Nanobody substitutions against an actinomycete acyl carrier protein

The target is an acyl carrier protein from Actinomycetes, possibly one domain of a larger chain.

Target sequence: MASIPQLGALEIAPLARDAWTEVLGHDRFTDQDFFFSVGGNSLAAIRLMRLLGGQLGVRLPVRMLFEQQSVELLAETAAAHLRELAVEDGAEPSQVQEEQAR

Starting nanobody (VHH): EVQLVESGGGLVQPGGSLRLSCAASGFTHEILLMAWFRQAPGKEREFVAESVTKDYIQYGASVVGRFTMSRDDSKNTVYLQMNSLRAEDTAVYYCAAYVLPTPNLIITYWGQGTLVTVSS

Backbone model:
């Protein structure tokens, strides 16, 4: 594993916030707002995770945003993802928090 | 009634191929993402593949280059073509659908699974 900076959620949140602003085309949201509630859609989600992943030097699965919908939650989960990559052989384990609706 | 129904599992020899299907029905809200997961006995569920659009598909590292996910939106069906199968691919394969009933709630639906056994 290359030296990935050990960025925490506090360092990732402003990066995520800036990425949200770019893909949404506006900044009228808080770190607790849900991406889809402030104009997000599936294509914007792809662009967001590509942009944020590029800034962090890793690939971020789009499921991460669908499961952790706010800037705050995404930053926390992305930080945890970086820690897992630093420990593992680059495998990308699924971080699924799921609820079966049936 | 919302349903995801997987099919196509079975017994196959190492090096062989299988094609899984997952038919979605009864969804009244947009499906944002379809995915395949698998779970081997005694192990945690493992991500296999995800698709948001026909042009966005990602794979888990253990299956890259061997599995191909595709979709037929006219049938609300996704497929998983599994080639060069190995014993470690033995698992129950699950289809999942992520939907957005309201802008602030994502719900994940799961199928019942289809068993794939790779054995000589």
């Amino acid at each position: 594993m290359a030296s990935i900076p050990q960025l925490g959620a506090l360092e990732i949140a402003p990066l995520a916030r800036d990425a949200w602003t770019e893909v949404l085309g506006h900044d009228r949201f808080t770190d607790q707002d849900f991406f889809f509630s402030v104009g997000g859609n599936s294509l914007a989600a792809i662009r967001l995770m590509r942009l944020l992943g590029g800034q962090l030097g890793v690939r971020l699965p789009v499921r991460m945003l669908f499961e952790q919908q706010s800037v705050e939650l995404l930053a926390e989960t992305a930080a945890a993802h970086l820690r897992e990559l630093a420990v593992e052989d680059g495998a990308e384990p699924s971080q699924v928090q799921e609820e079966q609706a049936r | 009634e919302v349903q995801l129904v997987e099919s196509g599992g079975g017994l196959v020899q190492p090096g062989g191929s299988l094609r899984l299907s997952c038919a979605a029905s009864g969804f009244t809200h947009e499906i944002l993402l379809m995915a395949w997961f698998r779970q081997a006995p005694g192990k945690e569920r493992e991500f296999v593949a995800e698709s948001v659009t026909k042009d966005y598909i990602q794979y888990g590292a253990s299956v890259v280059g061997r599995f191909t996910m595709s979709r037929d939106d006219s049938k609300n069906t996704v497929y998983l073509q599994m080639n060069s199968l190995r014993a470690e691919d033995t698992a129950v394969y699950y289809c999942a659908a992520y939907v957005l009933p309201t802008p602030n709630l994502i719900i994940t639906y799961w199928g019942q699974g289809t068993l794939v056994t790779v054995s000589s």

The site on the target includes helical residues Phe36, Ser37, Ser42, Ile46, Val62, Arg63, Phe66 and Glu67, along with loop residues Phe34, Arg59 to Pro61, and Gln69. Numbering is sequential along each chain, with no antibody scheme. All structures and outcomes here are computed, not measured. Each design modifies the best nanobody so far, the incumbent, and is judged against it.

1. With proline in place of Tyr98 and tyrosine in place of Ile106, both in CDR3, the design ranks worse. Tyr98 lay against the target's Phe66 and hydrogen-bonded to Glu67, whereas proline makes no lasting contact. Tyr106 keeps Phe66 and reaches Glu67 but gives up Phe36 and Gln69. The nanobody also loses its Leu32 contact with Phe36 and its Pro103 backbone bond to Ser37. Either substitution could be responsible.

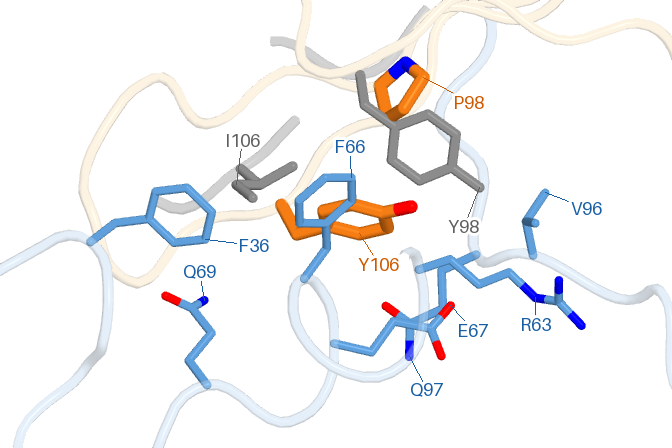
Proline at 98 and tyrosine at 106 near target Phe36, Phe66 and Glu67, with old side chains gray, new ones orange and target residues blue. Throughout, dashed lines are the polar contacts of just the one model drawn; the description keeps to bonds found in a majority of the models.

2. Proline in place of Leu33, in CDR1, ranks far worse. The leucine rested against the target's Arg63 and Phe66, and without it the model cannot place the nanobody reliably. Proline has less reach and restricts the backbone, either of which might matter.

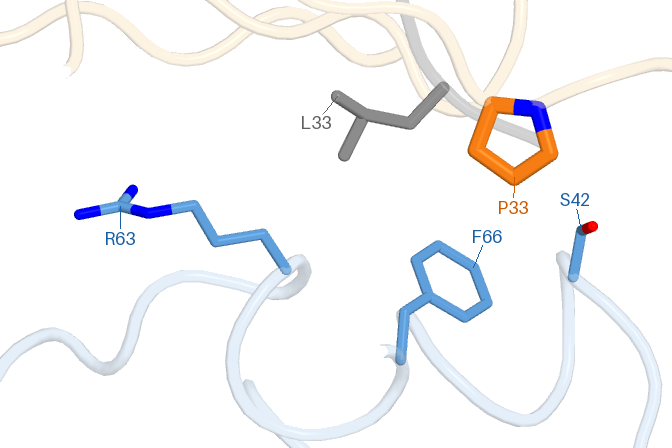
Proline in place of Leu33, with target Ser42, Arg63 and Phe66.

3. Tyrosine in place of Gln58 in CDR2, together with valine in place of Ile106, improves the modelled interface and becomes the incumbent. Glutamine only grazed the target's Arg59 to Val62 stretch, while the broad ring settles against Arg59, Leu60 and Pro61. The smaller Val106 keeps Phe66 and Gln69 but loses Phe36. The ring is a plausible source of the gain, though the substitutions are not tested separately.

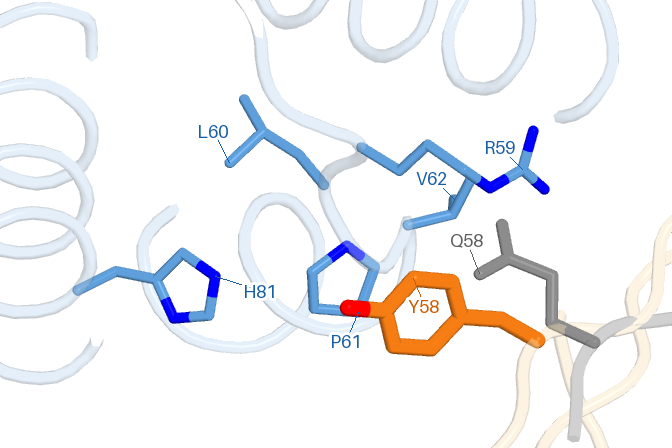
Tyrosine in place of Gln58, with target Arg59, Leu60, Pro61 and Val62.

4. Glutamate in place of Lys54, in CDR2, leaves the ranking essentially unchanged. Neither side chain stays in touch with the target, which probably explains why reversing the charge matters so little. Lysine stays.

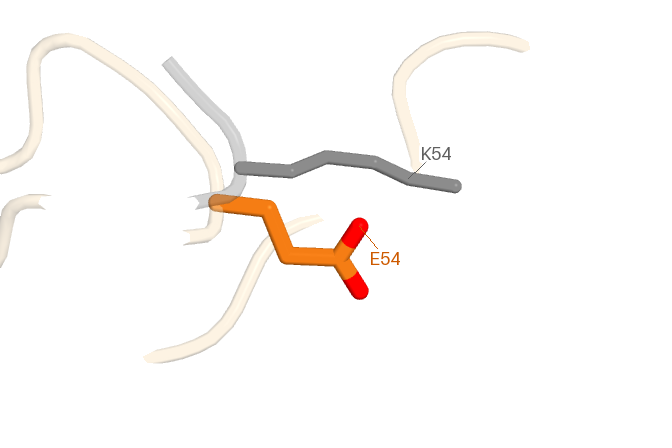
Glutamate in place of Lys54, with no target residue near enough to draw.

5. Glutamine in place of Ile57, in CDR2, makes the nanobody more likely to bind, by the model, and is carried forward. Isoleucine merely brushed the target's Arg59, whereas Gln57 hydrogen-bonds to it, although the nanobody's Val106 slips off Phe66. The new bond uses the nanobody's backbone, so the side chain may help indirectly, through how the loop sits.

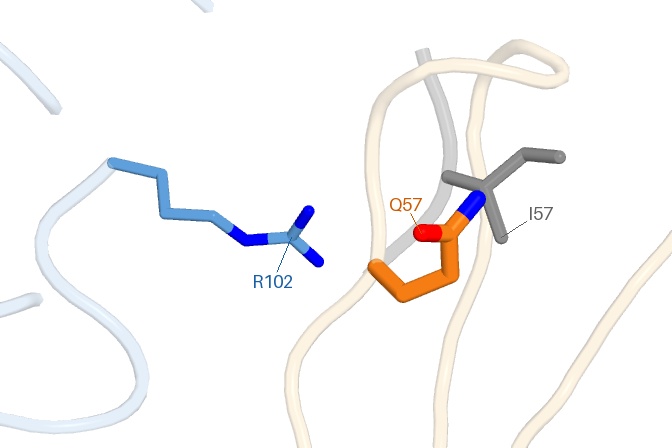
Glutamine in place of Ile57, with target Arg102.

6. The modelled interface deteriorates with asparagine in place of Tyr58 and aspartate in place of Asn104. The incumbent's tyrosine covers the target's Arg59 to Pro61 and bonds to the Arg59 backbone. Asparagine still hydrogen-bonds to Arg59 but leaves Leu60 and Pro61, and the nanobody's Tyr56 loses its bond to the Val62 backbone. In CDR3, Asp104 touches Phe34 as before, so position 58 is the likelier cause.

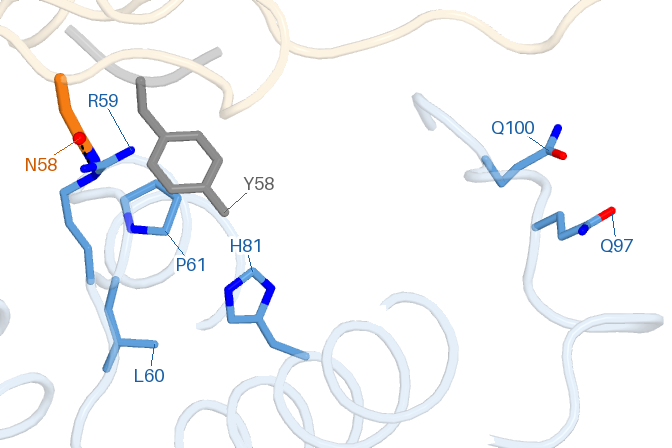
Asparagine in place of Tyr58, with target Arg59, Leu60 and Pro61.

7. Isoleucine in place of Gln57, a reversion, combined with aspartate in place of Tyr58, ranks far worse. Position 57 loses its backbone bond to the target's Arg59. Asp58 forms a salt bridge with that arginine but abandons Leu60 and Pro61. The charge pair apparently cannot make up for the combined losses.

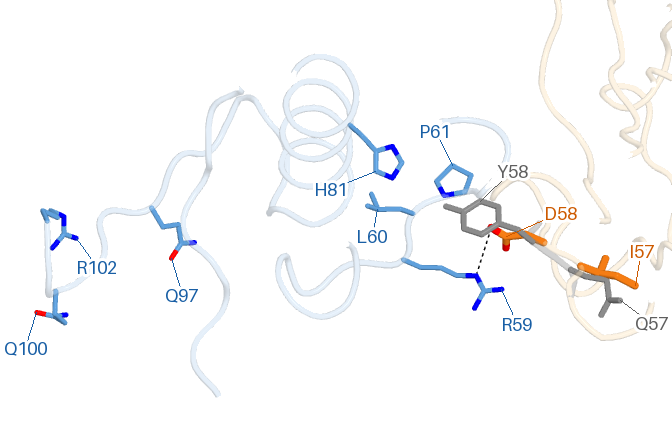
Isoleucine at 57 and aspartate at 58, with target Arg59, Leu60 and Pro61.

8. Glutamate in place of Lys54, now with Gln57 present, again ranks level with the incumbent and is not kept. Position 54 still has no stable partner on the target. The nanobody's Val106 regains the target's Phe66, to no evident benefit.

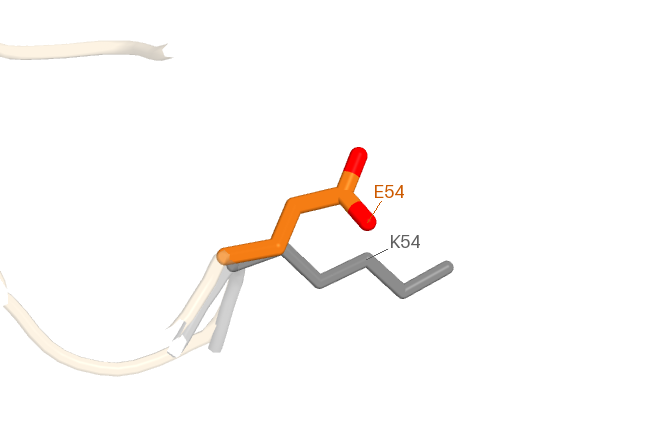
Glutamate in place of Lys54, with no target residue in drawing range.

9. With isoleucine in place of Glu50, in CDR2, the nanobody is far less likely to bind, by the model. The glutamate lay against the target's Pro61 and Arg63, formed a salt bridge with Arg63, and hydrogen-bonded to the backbone of Val62 and Arg63. A hydrocarbon side chain can supply none of those polar bonds, which probably explains why no dependable binding arrangement emerges.

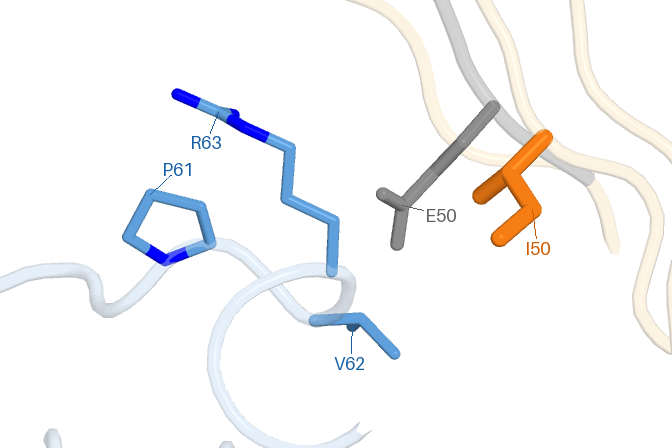
Isoleucine in place of Glu50, with target Pro61, Val62 and Arg63.

10. Methionine in place of Leu100, in CDR3, makes no real difference to the ranking. It keeps leucine's contact with the target's Phe36 and extends to Phe66, while the nanobody's Pro103 also meets Phe36. Either hydrophobic side chain seems adequate beside these rings, and leucine remains.

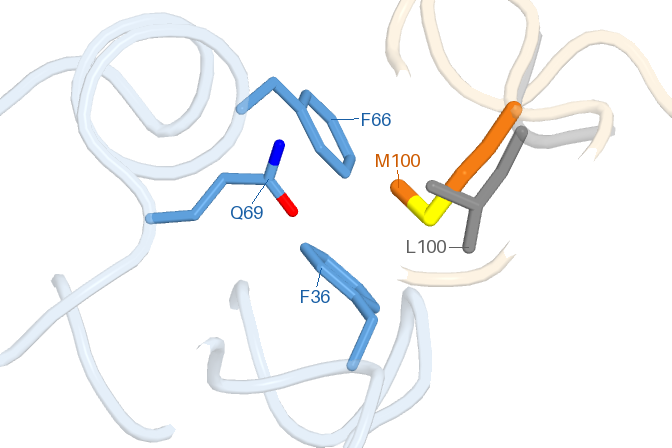
Methionine in place of Leu100, with target Phe36, Phe66 and Gln69.

11. Serine in place of Tyr58 ranks worse. Where the ring spanned the target's Arg59 to Pro61, serine only just reaches Pro61, and the bond to the Arg59 backbone disappears. The nanobody shifts, its Glu50 gaining contact with Val62 while its Tyr56 loses the bond there. This lone substitution suggests that tyrosine's size and reach matter, since a hydroxyl on a short side chain is not enough.

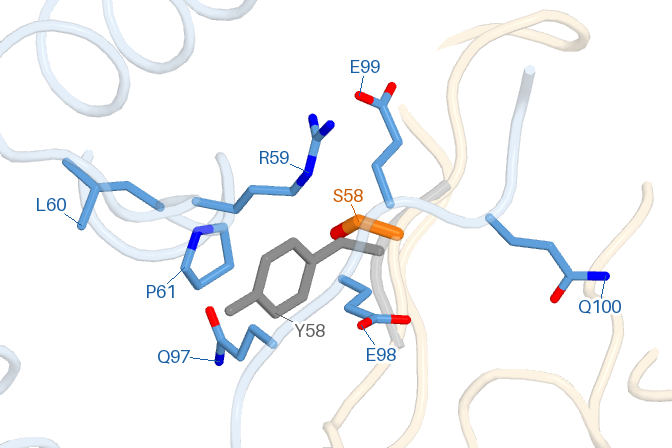
Serine in place of Tyr58, with target Arg59, Leu60 and Pro61.

12. Histidine in place of Tyr58, plus asparagine in place of Leu100, gives a poorer modelled interface. The smaller ring keeps the target's Arg59 and Pro61 but loses Leu60 and the backbone bond. Polar Asn100 hardly reaches Phe36, although the nanobody's Pro103 picks up that ring. Both positions lose contact, so neither can be singled out.

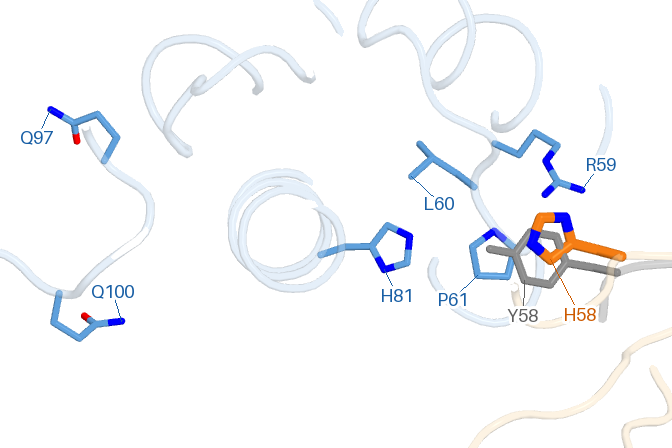
Histidine in place of Tyr58, with target Arg59, Leu60 and Pro61.

13. The ranking holds steady with histidine in place of Tyr56, in CDR2. Both rings sit against the target's Ile46 and Val62. Histidine lacks tyrosine's bond to the Val62 backbone, while the nanobody's Glu50 gains contact with Val62. Covering this hydrophobic patch may matter more than the bond. The incumbent keeps its tyrosine.

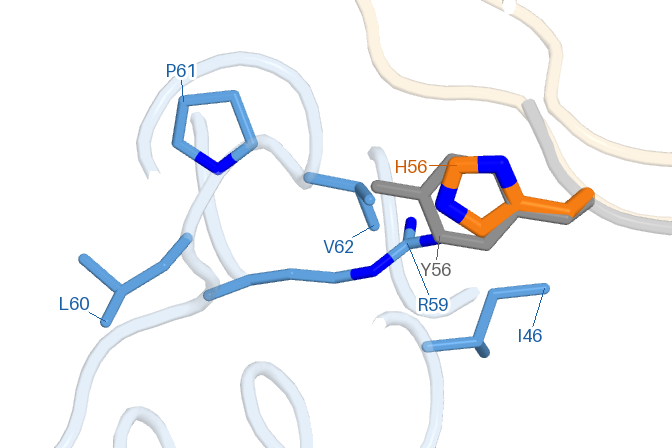
Histidine in place of Tyr56, with target Ile46, Pro61 and Val62.

14. Glutamate in place of Leu32, in CDR1, ranks better and takes over as the incumbent. It preserves leucine's contact with the target's Phe66 and adds a hydrogen bond to Ser42. Elsewhere, the nanobody's framework Phe37 meets Arg63 and its Val106 returns to Phe66. Glutamate plausibly fits because its methylenes can lie against the ring while its carboxylate accepts a bond from the serine.

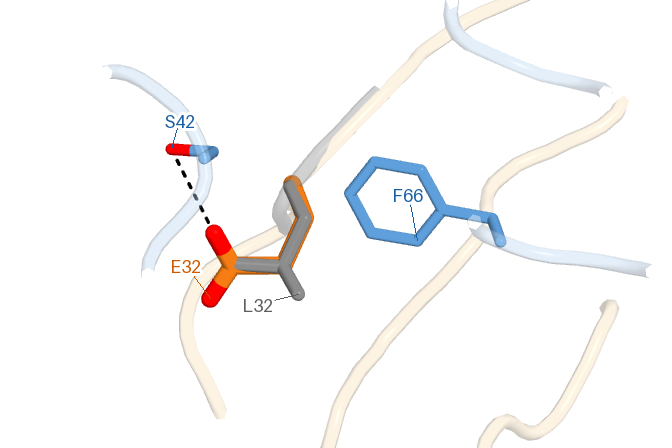
Glutamate in place of Leu32, with target Ser42 and Phe66.

15. Asparagine in place of Thr53, in CDR2, ranks neither better nor worse. Both small polar residues only skim the target's Leu43 and Ile46, so little is gained or lost. Threonine is retained.

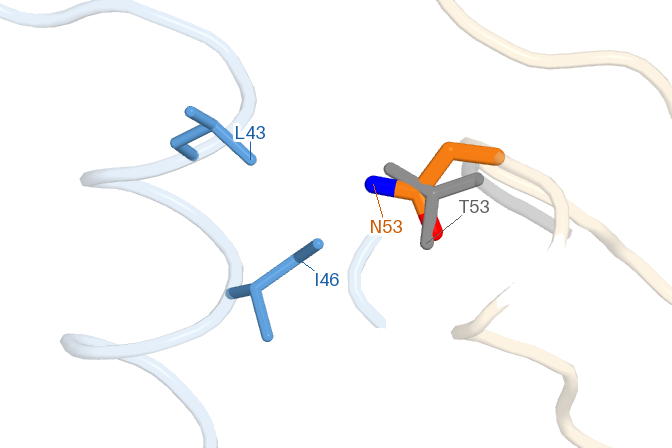
Asparagine in place of Thr53, with target Leu43 and Ile46.

16. With methionine in place of Asn104, the modelled interface is about as good as before. Both side chains touch the target's Phe34, and a new contact between the nanobody's Ala61 and the target's Gln95 brings no clear advantage. The incumbent stands.

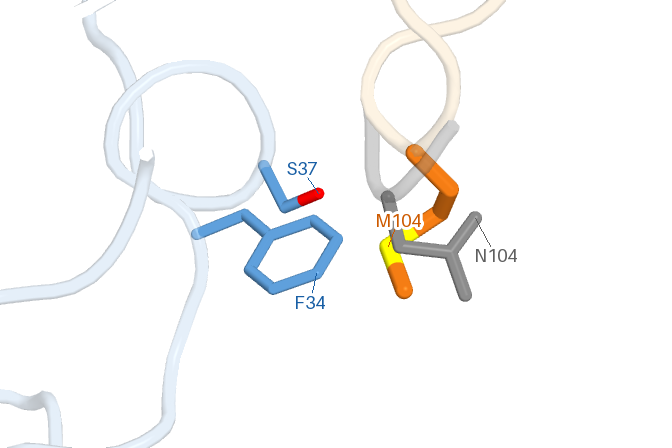
Methionine in place of Asn104, with target Phe34 and Ser37.

The best overall is design 14, which carries Glu32, Gln57, Tyr58 and Val106. It ranks far better than the starting nanobody, and its interface is predicted with confidence.

Final sequence: EVQLVESGGGLVQPGGSLRLSCAASGFTHEIELMAWFRQAPGKEREFVAESVTKDYQYYGASVVGRFTMSRDDSKNTVYLQMNSLRAEDTAVYYCAAYVLPTPNLVITYWGQGTLVTVSS

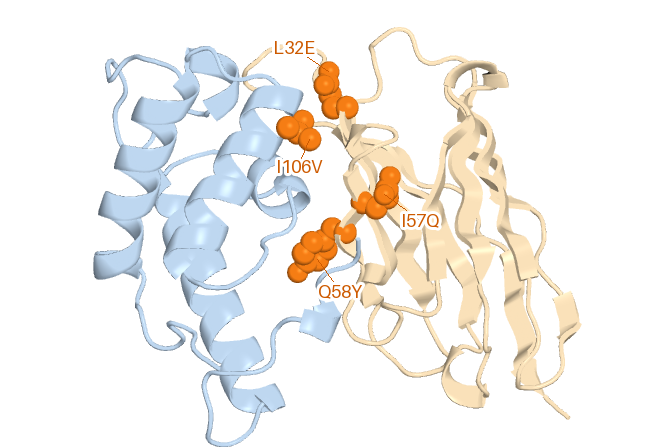
The final complex, with the target pale blue, the nanobody pale orange and side chains that differ from the start as orange spheres.

Against this target, the predictions favor an acidic anchor at nanobody position 50, where glutamate pairs with the target's Arg63 and bonds to the adjacent backbone. The nanobody's Leu33, Phe37 and Phe47 surround the same arginine. Along the target's Arg59 to Pro61 loop, they favor tyrosine at 58, which offers both a broad surface and a hydrogen bond, with glutamine beside it at 57.

The target's Phe36 and Phe66 are met by the nanobody's Leu100, for which methionine serves about as well. Tyr98 and Val106 add cover over Phe66, with Tyr98 also bonding to Glu67. At 32, the predictions prefer glutamate, which touches Phe66 and bonds to Ser42. The target's Ile46 and Val62 accept either tyrosine or histidine at 56.

Nanobody positions 53, 54 and 104 appear tolerant of the single substitutions tried. The predictions argue against proline at 33, isoleucine at 50, smaller polar or acidic residues at 58, and the pairing of proline at 98 with tyrosine at 106.